# Shaping a nanobody against the UPF0235 protein dsmv_3240

Our target is dsmv_3240, a bacterial protein of the UPF0235 family. The site combines a short strand with two helical stretches, where hydrophobic side chains lie among charged ones.

The target sequence is: MFIDEKENGITFKVFVQPRSSRNMIVGSHGDALKVKLTAPPVGGAANRMCITFFSKILGVPKSYLEIQAGHAGRTKILRVLLDEGCSDRRRIRELLKKISVQ

The binder is a nanobody, and it starts as: QLQLQESGPGLVKPSETLSLTCTVSGGSIFEVGEFWGWIRQPPGKGLEWIGHILYLVEPKYEPSLENRVTISVDTSKNQFSLKLSSVTAADTAVYYCARKRLDSDGVHRGQGTLVTVSS

Structure prediction before any mutation:
Amino acid sequence: MFIDEKENGITFKVFVQPRSSRNMIVGSHGDALKVKLTAPPVGGAANRMCITFFSKILGVPKSYLEIQAGHAGRTKILRVLLDEGCSDRRRIRELLKKISVQ
Amino acid sequence: QLQLQESGPGLVKPSETLSLTCTVSGGSIFEVGEFWGWIRQPPGKGLEWIGHILYLVEPKYEPSLENRVTISVDTSKNQFSLKLSSVTAADTAVYYCARKRLDSDGVHRGQGTLVTVSS
Repeated sequence: MFIDEKENGITFKVFVQPRSSRNMIVGSHGDALKVKLTAPPVGGAANRMCITFFSKILGVPKSYLEIQAGHAGRTKILRVLLDEGCSDRRRIRELLKKISVQ
Repeated sequence: QLQLQESGPGLVKPSETLSLTCTVSGGSIFEVGEFWGWIRQPPGKGLEWIGHILYLVEPKYEPSLENRVTISVDTSKNQFSLKLSSVTAADTAVYYCARKRLDSDGVHRGQGTLVTVSS
């Protein structure tokens, strides 16, 4: 899985399968986490749902998450905004690694 | 505090399905960063990991068991379950449900329940 850690956060790749029956991480697609989302692929609905979903998974406010690239595509680059000394940084790094090896 | 209680039949016939439930109290199975799973200890052997589930992530299983094992969650009852199909005498073991957090070293286990597969 692609994970890139910088001073202001952690960046990772997601591959979105829209119009699914439920929201769930279901494995890998290349170096991205494969995610089923119920939202249709229109009007930014999948993007908003993707942010809401990872806010739940990572245990951070939605304002800590942004799509850096791939707004219009299935493969998206997400960043979780974390200050350099943030106590959540280690937890989130380890959670992303555990999910990706699964 | 957190308590895990295994329940289910202690005897299972060969070729049938072993079915266990873990009831969780003092915590929630859909808390972030917590892995919920099953471990077993066959007689005279060490602990063997069976599989686990993370909230909103598809379950992961021990490769040698993955064709026979299902772990599922009932959020309304704060329970998760184990089904192991097509059992043989080799599946006789003490079965434990367990919780592991990413941010702690320890594994919180239930007391365990002996399941015997009678031939």

Residues are numbered sequentially along each chain, not by an antibody scheme. Every structure and binding outcome here is a computed prediction, not a measurement. Each variant is built from and compared with the parent sequence, meaning the best design so far.

## CDR2 and the target's strand

Is it true that the variant with Val32Tyr, His52Tyr, Val57Leu and Glu58Thr binds more poorly than the starting design? Yes, according to the prediction. At the start, binder Val32 rests on target Leu58 and Gly59, while binder Val57 and Glu58 lie along the target's strand, Met24 to Val26. The variant cannot be placed reliably, and no single edit can be blamed.

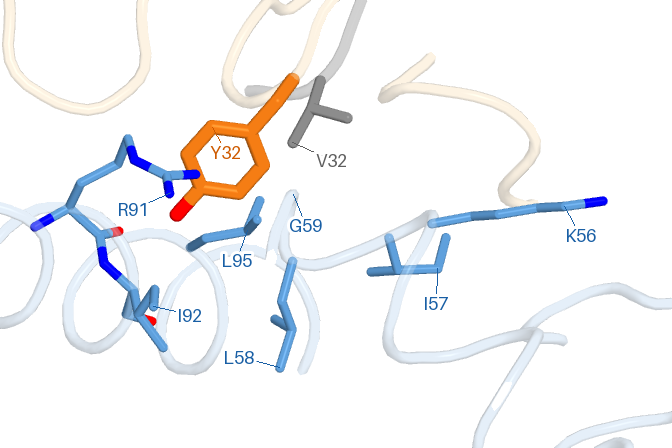
Val32Tyr is overlaid on the earlier pose near target Leu58 and Gly59, with the old side chain gray, the new one orange and target residues blue. Throughout, dashed lines are the polar contacts of just the one model drawn; the description keeps to bonds found in a majority of the models.

After Gly33Ser, His52Pro, Glu58Arg and Asp103Thr, does the binder attach better? No, it is predicted to attach less well, with no clear binding position. Binder Glu58 has a backbone hydrogen bond to target Ile25 and covers target Met24 and Val26. Arginine reverses its charge, and the proline may distort CDR2, but these effects cannot be separated.

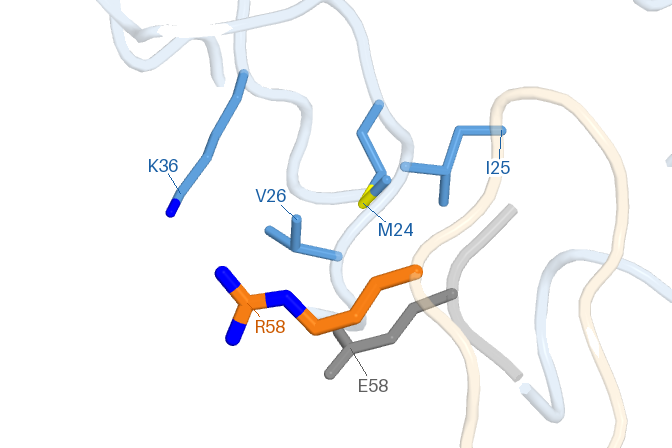
Glu58Arg is shown beside target Met24, Ile25, Val26 and Lys36.

Could Leu56Val weaken the interaction? Yes, it is expected to. Binder Leu56 pairs its backbone with target Ile25 while its side chain reaches target Phe53 and Ile57, linking strand and helix. With valine the placement becomes uncertain, perhaps because the shorter side chain cannot span that distance.

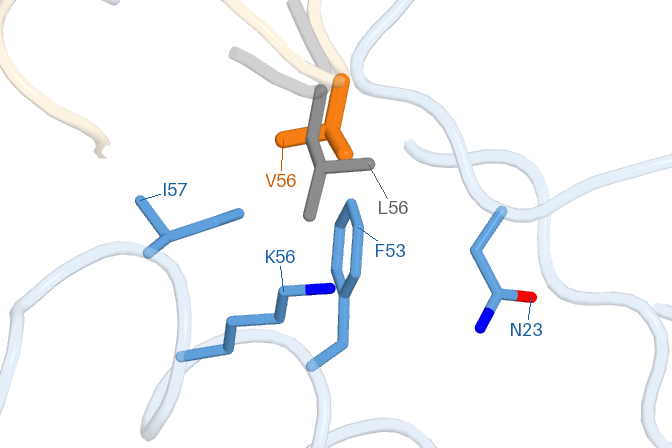
Leu56Val is shown with target Phe53, Lys56 and Ile57.

Would a colleague be right that Val32Ser with Glu58Ala binds more poorly? No, predicted binding is stronger, and both edits enter the parent sequence. Binder Ser32 trades valine's nonpolar contacts for a hydrogen bond to the backbone of target Ile57. Binder Ala58 gives up target Val26 and Gln102 but keeps the backbone bond to target Ile25, so strand pairing seems not to need a long side chain. Either edit could supply the gain.

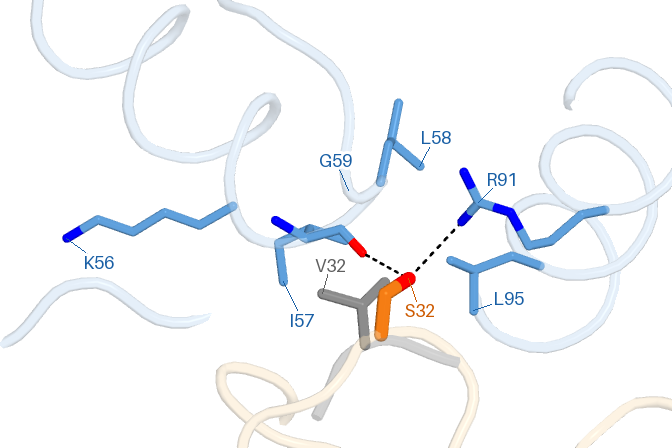
Val32Ser is shown near target Ile57, Leu58 and Gly59.

## The hydrophobic patch and its rim

Does Leu54Asp make the binder attach better? No, predicted attachment is far weaker. Binder Leu54 sits against target Leu95 and Ile99, whereas aspartate yields no dependable complex. Burying a charge against these hydrocarbon side chains probably costs too much.

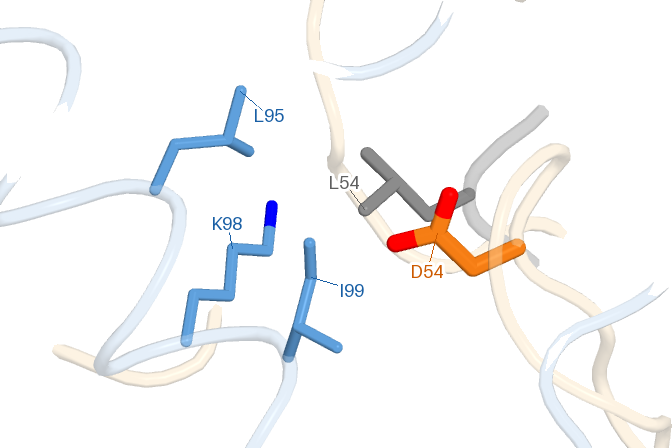
Leu54Asp is shown with target Leu95, Lys98 and Ile99.

Could Ser32Ala weaken the interaction? Unlikely; predicted binding stays similar, and the parent sequence keeps serine. Alanine loses the hydrogen bond to target Ile57 and only grazes that stretch of the target, which suggests that the bond adds little.

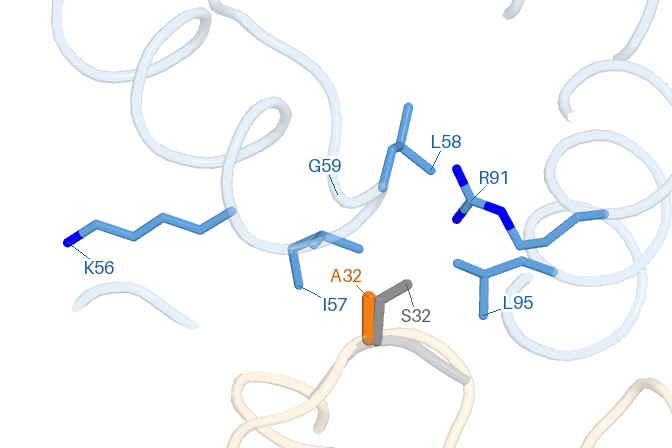
Ser32Ala is shown beside target Lys56 through Gly59.

Is it true that Ser32Gly, Leu54Ile, Leu56Phe and Val57Tyr together give poorer binding? Yes, far poorer in the prediction, with no settled arrangement. In the parent sequence, binder Leu56 meets target Phe53, Lys56 and Ile57, and binder Val57 meets target Ile25 and Ile99. Two aromatic rings may overcrowd this surface, though the other edits could contribute.

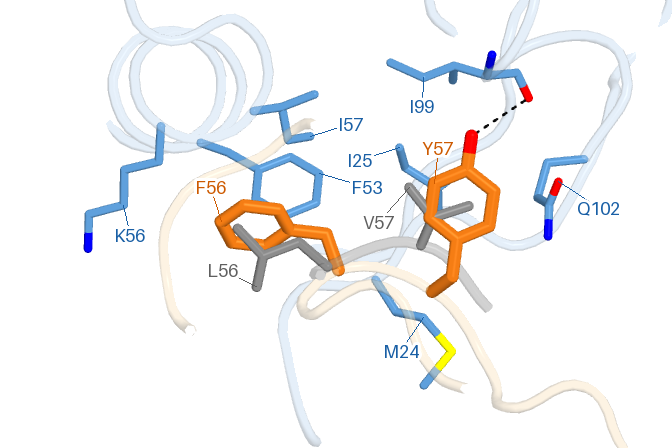
Leu56Phe and Val57Tyr are shown among target Ile25, Phe53, Ile57 and Ile99.

Is attachment better after Leu56Phe and Leu102Asp? No, it is predicted to be much worse, and the new contacts are uncertain. In CDR3, binder Leu102 lies against target Glu94, Leu95 and Lys98. Aspartate would remove nonpolar surface and put a negative charge near that glutamate, although the phenylalanine may share the blame.

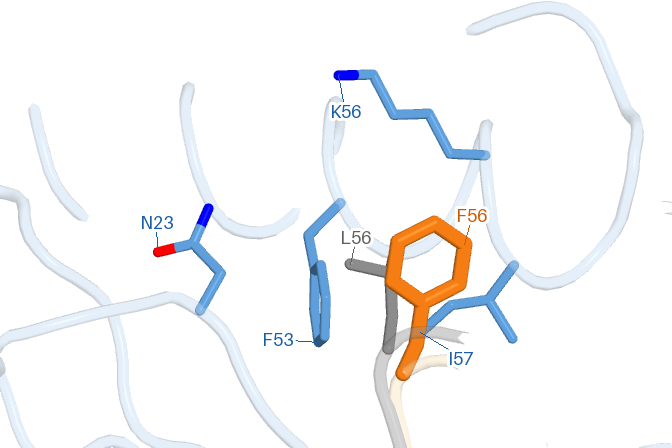
Leu56Phe is shown with target Phe53, Lys56 and Ile57.

Could Leu54Trp, Val57Phe, Lys60Asn and Leu102Tyr weaken the interaction? Yes, a large loss is predicted, and no convincing complex emerges. Three aliphatic binder residues around target Leu95 and Ile99 become bulky aromatics, and binder Lys60, which hydrogen-bonds to the backbone of target Gln102, is shortened. Crowding is a plausible cause.

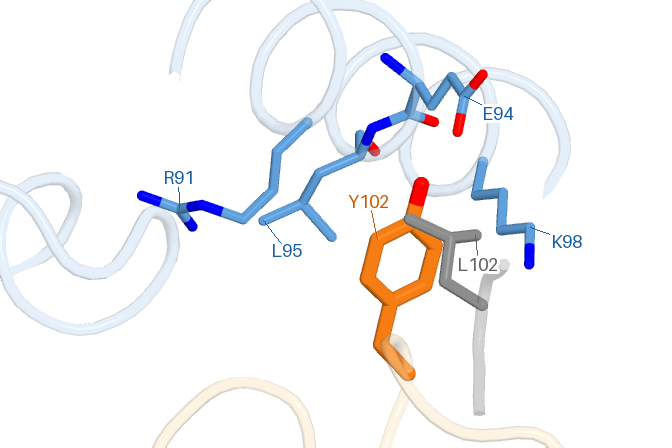
Leu102Tyr is shown with target Glu94, Leu95 and Lys98.

Does Val57Phe alone bind more poorly than the parent sequence? Yes, predicted binding is far poorer. Valine fits against target Ile25 and Ile99, but phenylalanine leaves the binder without a clear placement. Both are hydrophobic, so size or shape is the likely problem.

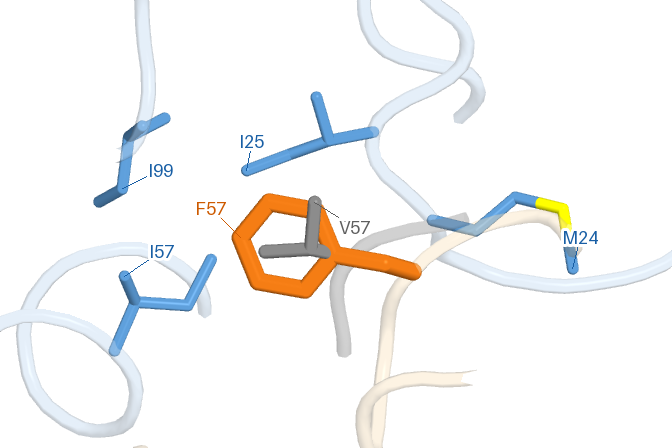
Val57Phe is shown near target Ile25 and Ile99.

## The loops along the target's last helix

Can we say that the binder attaches better after Leu102Val? Yes, far better in the prediction, and the edit joins the parent sequence. Valine touches the same target residues as leucine: Glu94, Leu95 and Lys98. Elsewhere, binder Ser32 gains hydrogen bonds to the backbones of target Leu58 and Gly59, and the backbone of binder Asp103 gains one to target Arg90. The smaller side chain may let the whole binder settle closer.

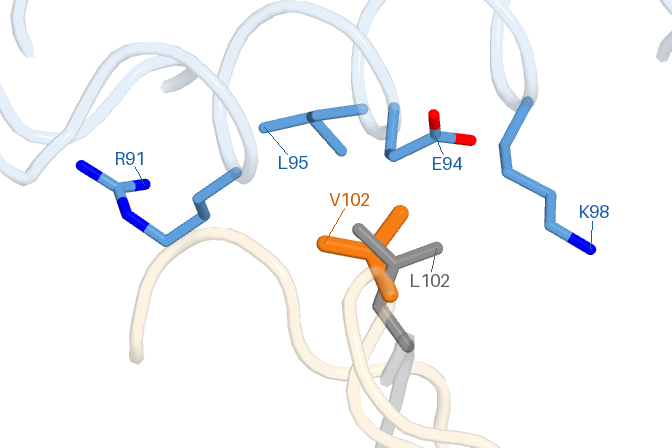
Leu102Val is shown with target Arg91, Glu94, Leu95 and Lys98.

Could Phe30Thr, Phe35Tyr, Tyr55His and Lys100Gly weaken the interaction? Unlikely; they are predicted to strengthen it, and all four are carried forward. Their own contacts do not explain why. Before and after, binder residue 35 leans on target Lys98, binder residue 55 brushes target Ile57, and the other two make no lasting contact. Binder Asp103 gains contact with target Arg90 and Glu94, while binder Ser32 loses its bond to target Gly59, so the effect may be indirect.

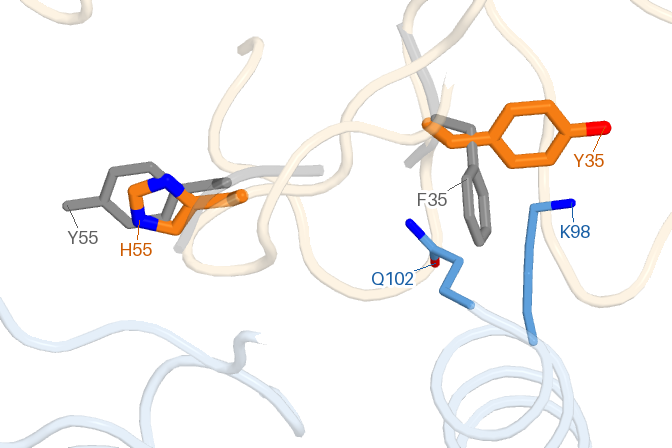
Phe35Tyr and Tyr55His are shown with target Lys98 and Gln102.

Is it true that His52Leu, Leu54Met, Ala58Thr and Val102Trp give poorer binding? Yes, far poorer by prediction, with no trustworthy geometry. The edits replace binder His52, which now rests on target Lys98, and put the largest side chain where a smaller one has just helped. Tryptophan is a natural suspect, but it is not tested alone.

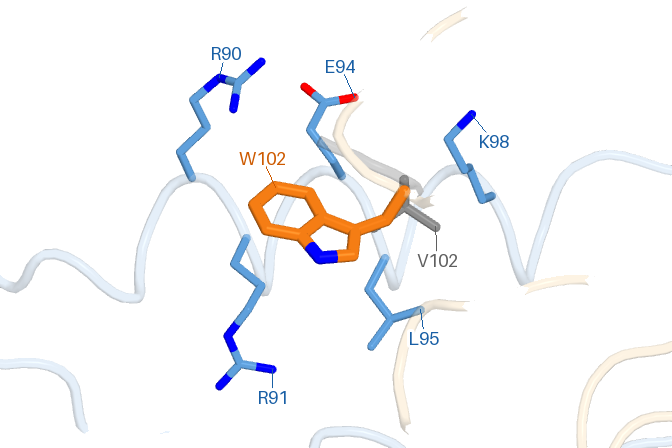
Val102Trp is shown with target Glu94, Leu95 and Lys98.

Does the binder attach better with Ser32Asn, Tyr35Leu, Leu54Phe and Val57Ile? No, modelled attachment is much weaker. The new leucine and isoleucine keep their predecessors' partners, and the phenylalanine adds contact with target Leu95 and Lys98. But the asparagine lacks serine's hydrogen bonds to target Arg91 and the backbones of target Ile57 and Leu58, and binder Asp103 slips off Arg91. More contact in one place need not improve the whole.

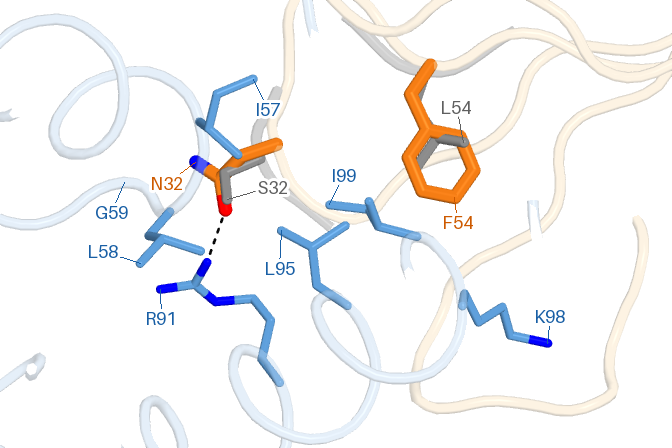
Ser32Asn and Leu54Phe are shown among target Ile57, Arg91, Leu95 and Lys98.

Could Tyr35Phe weaken the interaction? Unlikely; computed binding is comparable, and tyrosine stays. Either ring lies against target Lys98, so the hydroxyl appears dispensable.

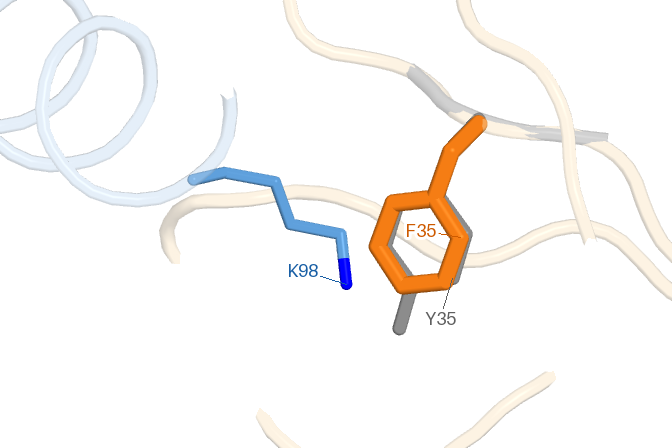
Tyr35Phe is shown beside target Lys98.

## CDR1 and CDR2 across helix and strand

Is a colleague right to think that Ser32Asn with Leu54Tyr binds more poorly? Yes, the predicted loss is large. The tyrosine touches target Leu95 and hydrogen-bonds to the backbone of target Ile57. However, asparagine again forfeits serine's hydrogen bonds, and binder Lys60 no longer rests on target Gln102. Either edit could be responsible.

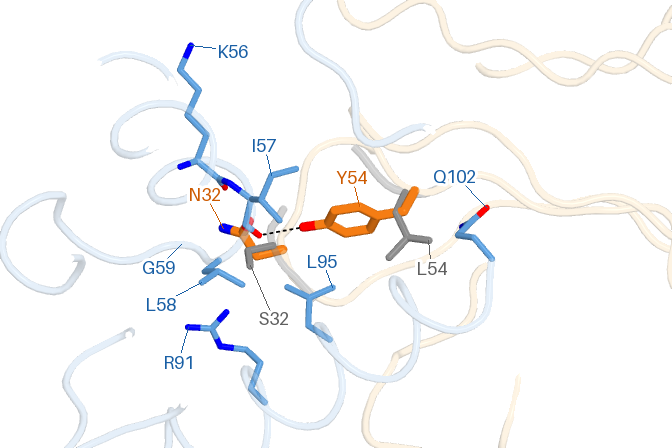
Ser32Asn and Leu54Tyr are shown with target Ile57, Arg91 and Leu95.

Is attachment better after Ser32Trp, Gly33Ile, Leu54Val and Val57Ala? No, it is predicted to be far worse, and the binder's position is unresolved. CDR1 gains bulk where serine and glycine approach target Arg91, while CDR2 loses some of the side chain that meets target Ile25 and Ile99. Crowding and underfilling may both play a part.

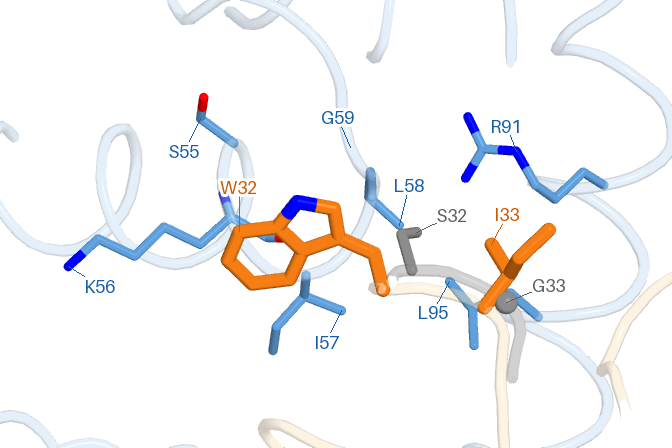
Ser32Trp and Gly33Ile are overlaid on the earlier pose near target Ile57, Arg91 and Leu95.

Could Val57Leu weaken the interaction? Yes, it is expected to weaken it greatly. Valine's fit against target Ile25 and Ile99 gives way to an uncertain placement. Leucine adds just one carbon and moves the branch point outward, which suggests a strict requirement for shape.

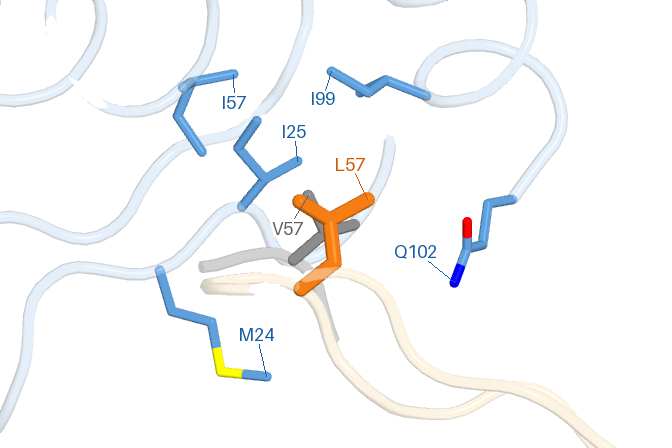
Val57Leu is shown near target Ile25, Ile57 and Ile99.

Is it true that Ser32Val with Ala58Leu binds more poorly? Yes, much more poorly in the prediction. The leucine keeps alanine's backbone bonds and adds contact with target Met24 and Val26. The valine swaps serine's hydrogen bonds for nonpolar contact with target Leu58 and Gly59, and binder Asp103 no longer lies against target Arg90. The larger side chains may shift how the binder sits.

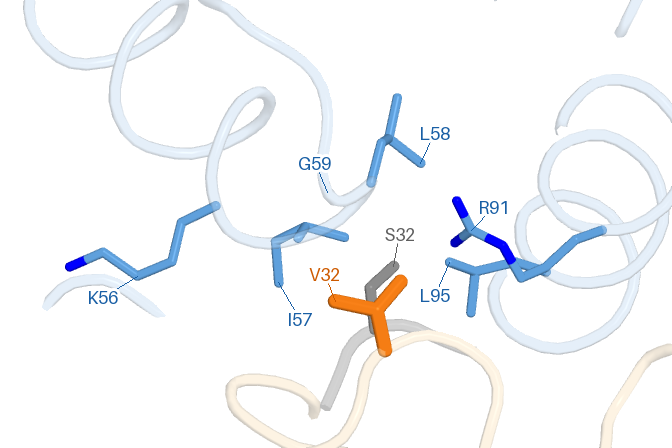
Ser32Val is shown beside target Leu58, Gly59 and Arg91.

## The whole interface

The best design carries Phe30Thr, Val32Ser, Phe35Tyr, Tyr55His, Glu58Ala, Lys100Gly and Leu102Val. It is predicted to bind far better than the start, and its interface is modelled with confidence.

Its sequence is: QLQLQESGPGLVKPSETLSLTCTVSGGSITESGEYWGWIRQPPGKGLEWIGHILHLVAPKYEPSLENRVTISVDTSKNQFSLKLSSVTAADTAVYYCARGRVDSDGVHRGQGTLVTVSS

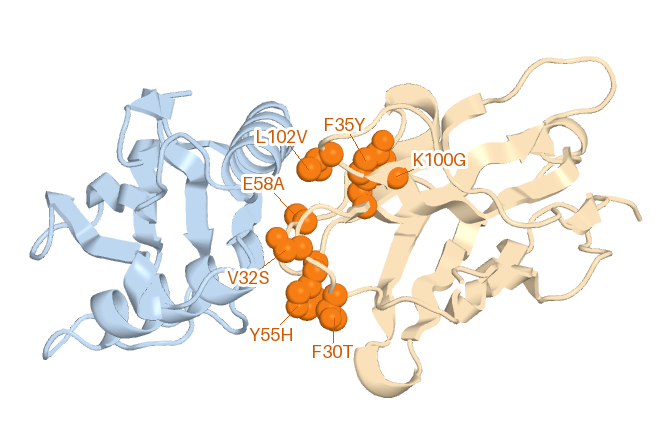
The final complex shows the target in pale blue, the binder in pale orange and side chains that differ from the start as orange spheres.

So what does this target want? The predictions favor a CDR2 that pairs with the backbone of target Ile25 through binder positions 56 and 58. They prefer leucine at binder 56, reaching target Phe53 and Ile57, and valine at binder 57, against target Ile25 and Ile99. Alanine suffices at binder 58, and binder Lys60 rests nearby on target Gln102.

Along the last helix, they favor a compact valine at binder 102, the clearest single improvement, with binder Asp103 against target Arg90, Arg91 and Glu94. Target Lys98 is met by binder His52 and by tyrosine or phenylalanine at binder 35. A small residue appears to suit binder 32, where alanine matches serine in the one comparison made.

The predictions argue against aspartate at binder 54, valine at binder 56, and leucine or phenylalanine at binder 57. Aromatics at binder 32, 54, 56 and 102 also accompany losses, though only alongside other edits. Overall, they favor backbone pairing supported by modest, closely fitting hydrophobic side chains over added bulk.